Q: The target is an Activator of Hsp90 ATPase homologue 1/2-like C-terminal domain-containing protein from Bacteroidota.

Target sequence: MIVTGDHLFTNTMKDFTKYYIIPAQPAEIYIALTNPATIQLWTGQKADMSTVPGSEFSLWNDSIAGRNIEFEDGKKIVQEWYFGDQEEESIVTIKLHPHKSGTSVELRHTNIPDSEFEDIVEGWDEVYFGSLLEFYDEE

Starting nanobody, numbered sequentially along the chain: QLQLVESGGGLVQAGGSMRLSCAASGTISRYYMGWHRQAPGKQRELVAKILGSGIYYDDSVKGRFTISRDNTKNTVYLQMNSLKVEDTAVYYCAAYTVSWESEPYWGQGTQVTVSS

A: All structures and outcomes here are predictions of how each variant meets the target, not measurements.

Q: Trial 1 is Y32G in the binder's CDR1, where the tyrosine hydrogen-bonds to target D62 and rests against D62 and A65. What happens?

A: The modelled interface deteriorates, and no reliable pose emerges. Glycine probably cannot replace the ring's packing or the hydroxyl's bond, so Y32 stays.

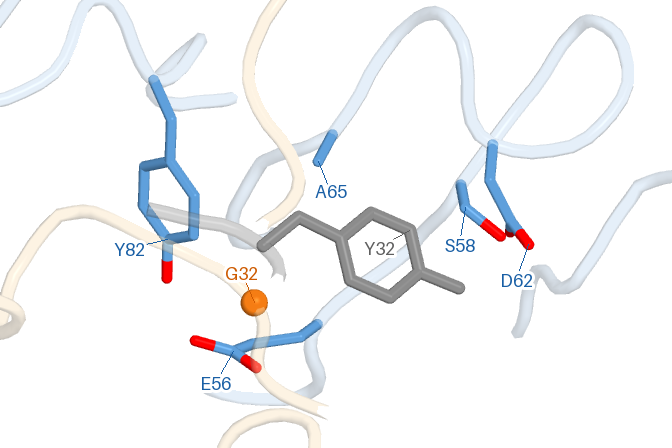
Y32G near target E56, D62, A65 and Y82, with the old side chain gray, the new residue orange and target residues blue. In every panel, a dashed line is a polar contact in that particular model; the text follows the consensus of the predictions, so the two can differ.

Q: Trial 2 is R30K in CDR1. The arginine lies against target E80, Y82 and G84, forms salt bridges with E80 and E89, and hydrogen-bonds to the backbone of G84 and Q86. How does lysine compare?

A: It scores above the start and is carried forward. Lysine keeps the packing and both salt bridges but loses the hydrogen bonds, so the contacts don't explain the gain.

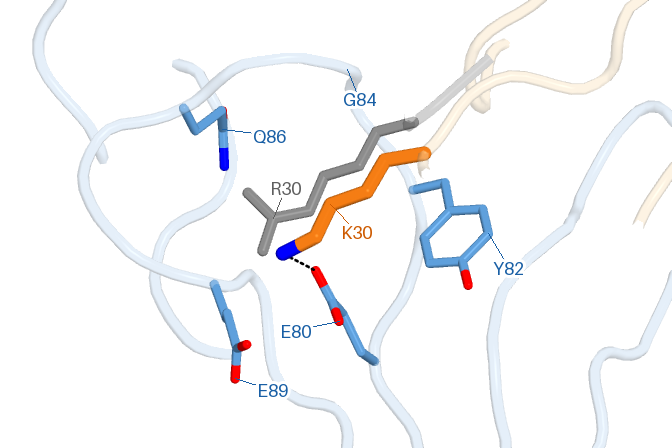
R30K beside target E80, Y82, G84, Q86 and E89.

Q: In trial 3, K49Y replaces a CDR2 lysine that forms a salt bridge with target D62. What follows?

A: The variant scores far below the best design so far and cannot be placed with confidence. A bulky, neutral ring is probably a poor partner for that aspartate.

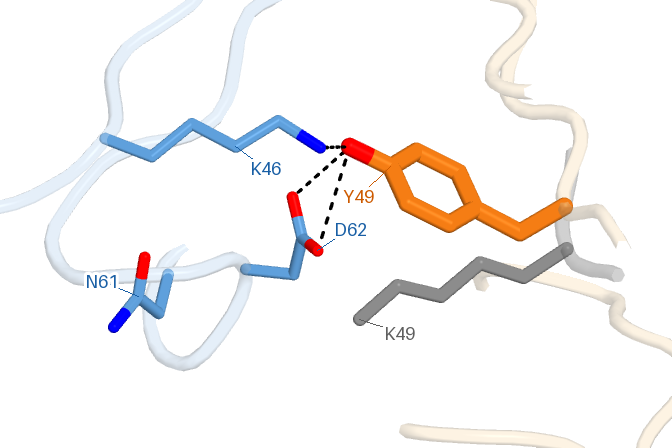
K49Y near target K46, N61 and D62.

Q: Trial 4 is V98D in CDR3. The valine nestles against target I64, W81, Y82 and F83, sharing a backbone hydrogen bond with Y82. And aspartate?

A: The modelled interface deteriorates. Aspartate keeps those contacts, reaches target A65 and adds hydrogen bonds to the backbone of A65 and Y82. Burying a charge among hydrophobic residues probably costs more than these bonds repay. Binder E101 also comes near the like-charged target E122.

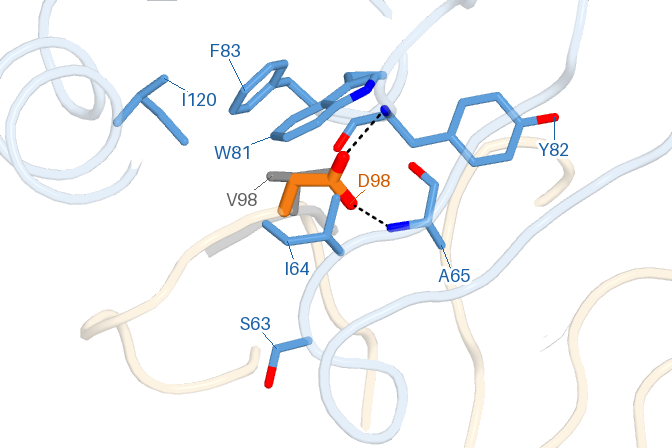
V98D among target I64, A65, W81, Y82 and F83.

Q: Trial 5 pairs Y32R with W100Y. Binder Y32 bonds to target D62, while W100 in CDR3 touches target W60, I64, D119, I120, G123 and V127, its backbone bonding to D119. How does the pair fare?

A: It scores below the best design so far. The arginine bonds to target D62's backbone and touches S63 and A65. The new tyrosine loses target W60 and D119, and binder L51 loses target E56. The smaller ring may fill its site less well, but either mutation could be responsible.

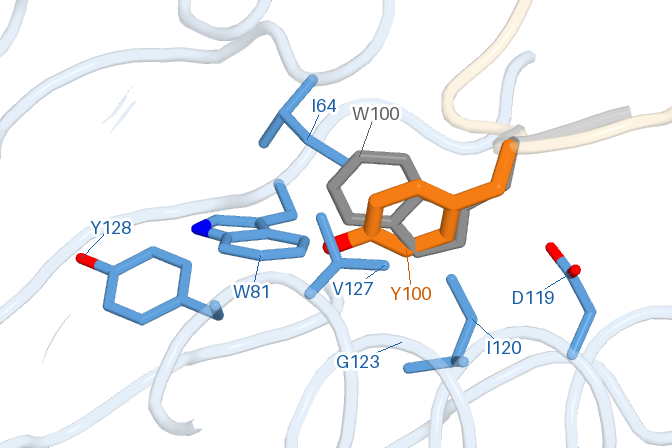
W100Y among target I64, D119, I120, G123 and V127.

Q: Trial 6 combines Y32N and K49A, changing the binder's hydrogen bond and salt bridge partners for target D62. What is the result?

A: The modelled interface deteriorates sharply, leaving no dependable pose. Both replacements may be too short to reach the aspartate, though their effects can't be separated.

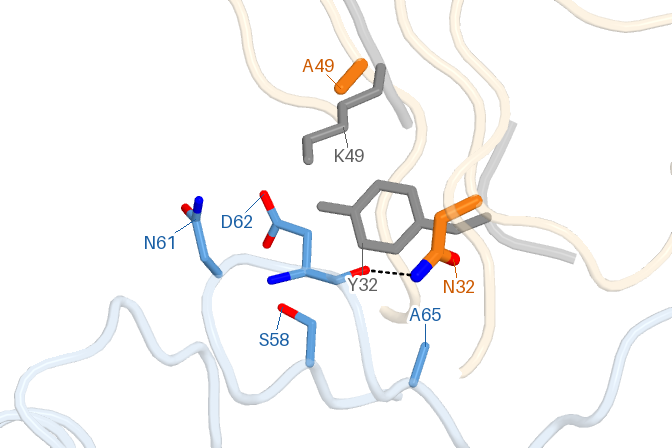
Y32N and K49A near target S58, N61, D62 and A65.

Q: What about trial 7, S29P, at a CDR1 serine that only grazes target E56 and Y82?

A: It scores far below the best design so far, with its placement uncertain. Such faint contacts don't account for that. Proline restricts the backbone and may distort the loop that presents binder K30.

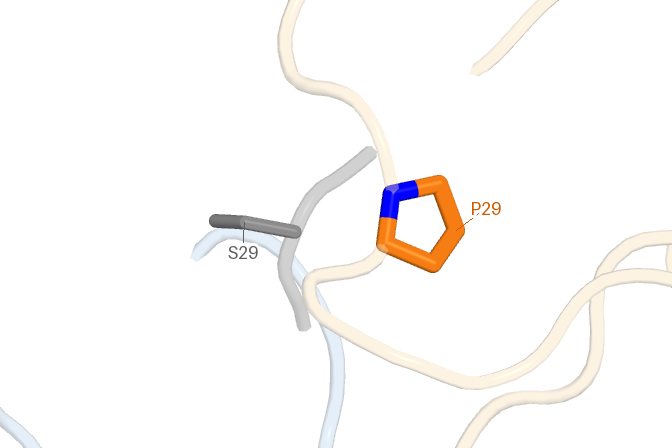
S29P, with the variant laid onto the earlier design's pose.

Q: Trial 8 makes K30R and V98L. The lysine pairs with target E80 and E89, and the valine sits against target I64, W81, Y82 and F83. Where does this land?

A: Far below the best design so far, without a trustworthy pose. The variant differs from the starting nanobody only by V98L, which points to leucine, perhaps because its longer shape fits the site poorly.

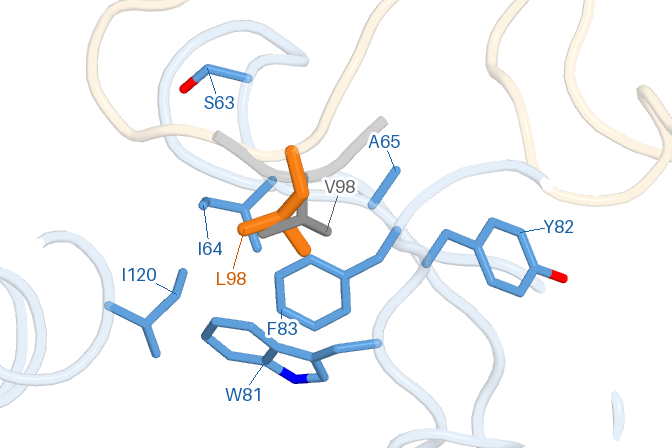
V98L among target I64, A65, W81, Y82 and F83.

Q: Trial 9 is S99G in CDR3, where the serine shares a backbone hydrogen bond with target S63. What does glycine do?

A: The modelled interface improves, and S99G joins R30K. The backbone bond survives, binder V98 gains target A65, and binder W100 trades target D119 for W81 and Y128, although binder T97 loses target F83. Glycine's flexibility may let its hydrophobic neighbours settle more snugly.

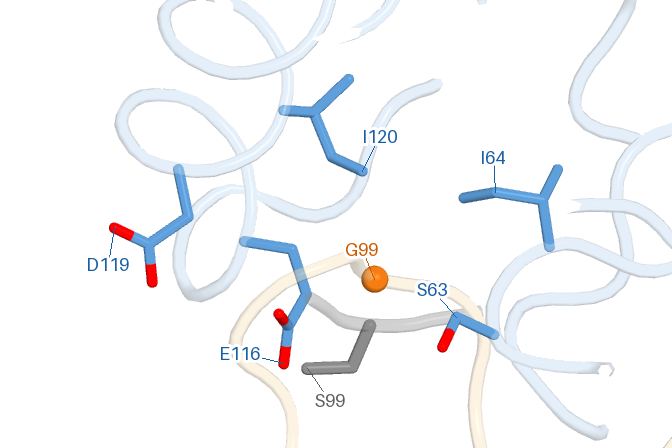
S99G near target S63, I64, E116, D119 and I120.

Q: Trial 10, K49V, puts valine in place of the lysine paired with target D62. How does it score?

A: Far below the best design so far. Valine makes no lasting contact with the target, and the missing salt bridge is the likely cause.

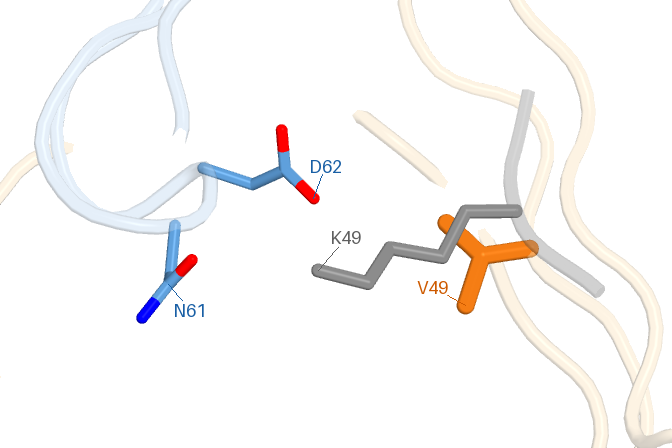
K49V beside target N61 and D62.

Q: Trial 11 brings T27K in CDR1 and G54M in CDR2. The threonine just brushes target D85, and the glycine has no consistent contact. What changes?

A: The modelled interface improves greatly, and both are kept. The lysine rests against target D85, while the methionine lies across target D48, E56 and F57. A wider footprint plausibly explains the gain, but neither mutation can be credited alone.

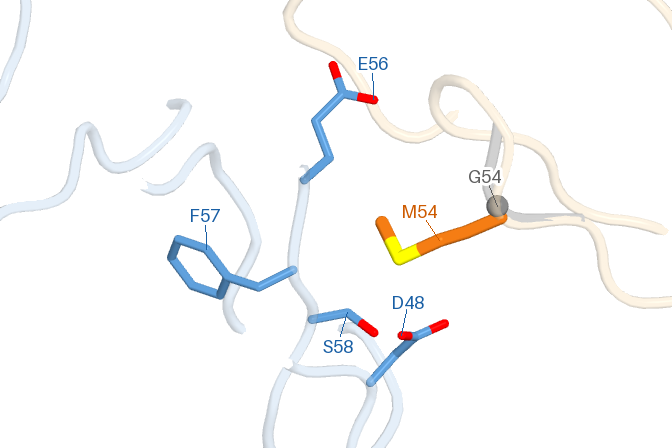
G54M beside target D48, E56, F57 and S58.

Q: Trial 12 is Y31L, at a CDR1 tyrosine lying against target G84. How does leucine do?

A: It scores below the best design so far. Leucine still touches G84, but binder K30 no longer does. The flat ring may support this stretch against the target's loop better.

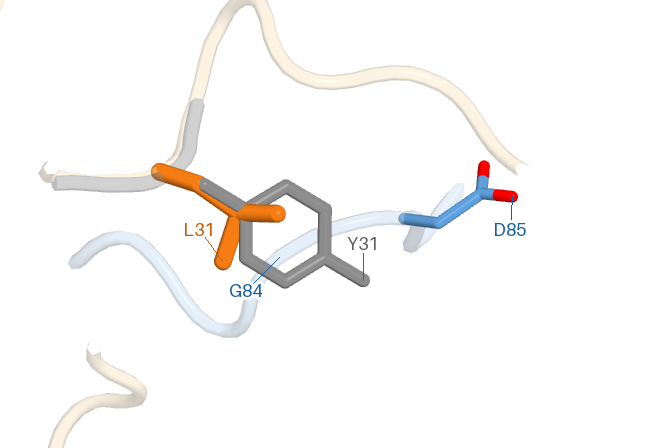
Y31L beside target G84 and D85.

Q: In trial 13, K27H changes the lysine resting on target D85. What is the effect?

A: The variant scores about level, so binder K27 stays. Histidine touches D85 too, suggesting that a full positive charge isn't essential here.

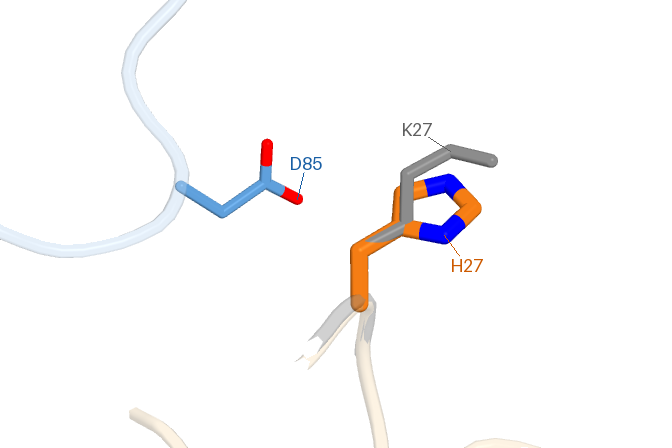
K27H beside target D85.

Q: Trial 14 combines T97I and V98I in CDR3. The threonine skims target S63 and Y82, while the valine contacts target I64, A65, W81, Y82 and F83. What comes of it?

A: The modelled interface holds roughly steady, and neither is adopted. Binder I97 reaches target E116, and binder Y32 regains target A65. Binder I98 keeps the valine's packing but loses its backbone bond to target Y82. Gains and losses may cancel, and isoleucine may fit because it branches near the backbone, as valine does.

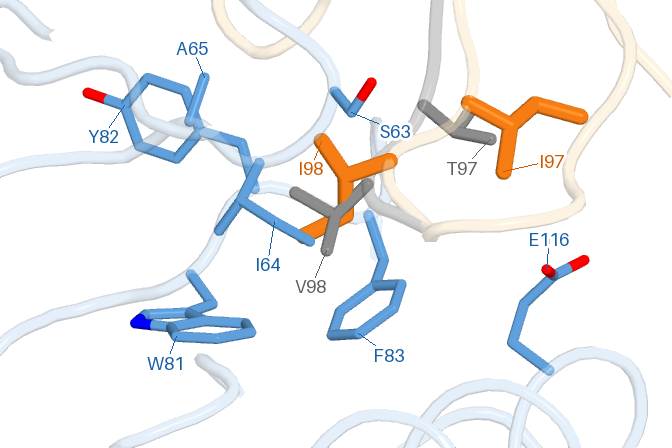
T97I and V98I among target I64, A65, W81, Y82, F83 and E116.

Q: Trial 15 makes K30E and W100T. The lysine now forms a salt bridge with target E80, and the tryptophan touches target W60, I64, W81, I120, G123, V127 and Y128. How does that go?

A: The modelled interface deteriorates severely, and no clear pose is found. Glutamate probably repels target E80, and threonine would leave much of the hydrophobic site empty, but their shares are unknown.

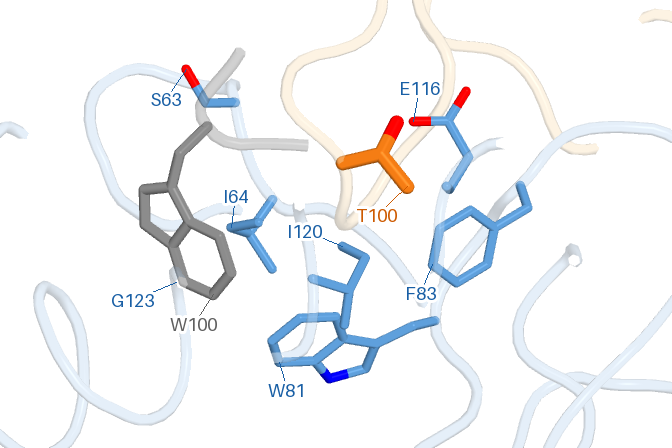
W100T laid onto the earlier design's pose, near target I64, W81, I120 and G123.

Q: Trial 16 is K49P, again at the binder's salt bridge to target D62. What does proline give?

A: A design that scores far below the best design so far. Proline hardly reaches D62, and a new hydrogen bond from binder Y56 to target D48 doesn't compensate. As with tyrosine and valine, losing the charge pair is the likely reason.

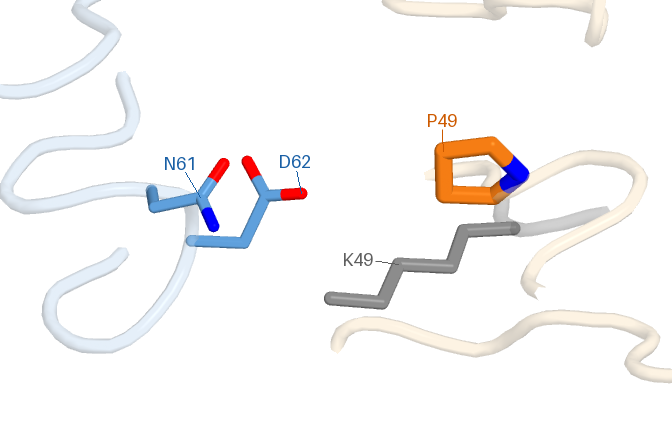
K49P beside target N61 and D62.

Q: Which design is best overall?

A: The one carrying T27K, R30K, G54M and S99G. It scores far above the start, and its interface is predicted with confidence.

Final sequence: QLQLVESGGGLVQAGGSMRLSCAASGKISKYYMGWHRQAPGKQRELVAKILGSMIYYDDSVKGRFTISRDNTKNTVYLQMNSLKVEDTAVYYCAAYTVGWESEPYWGQGTQVTVSS

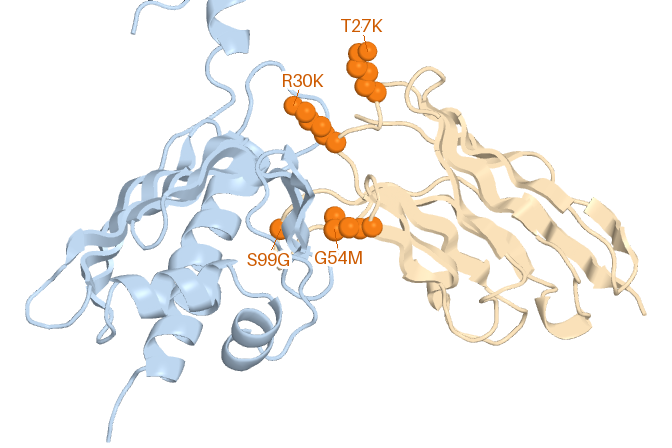
The whole final complex, with the target pale blue, the binder pale orange and side chains that differ from the start as orange spheres.

Q: What does this target want from a binder?

A: The predictions favor positive charges facing its acidic residues, with binder K49 at target D62 and binder K30 at target E80. They also favor tyrosines at binder positions 31 and 32, against target G84 and D62 respectively.

In CDR3, they favor a compact hydrophobic residue at 98 against target I64 and W81 to F83, glycine at 99, and tryptophan at 100 reaching the helical residues I120 to Y128, though that tryptophan is only ever changed alongside another position. At the edges, binder K27 and M54 are favored as a pair, with histidine about as good at 27.

The predictions argue against replacing binder K49, putting aspartate or leucine at 98, removing the rings at 31 or 32, or placing proline at 29.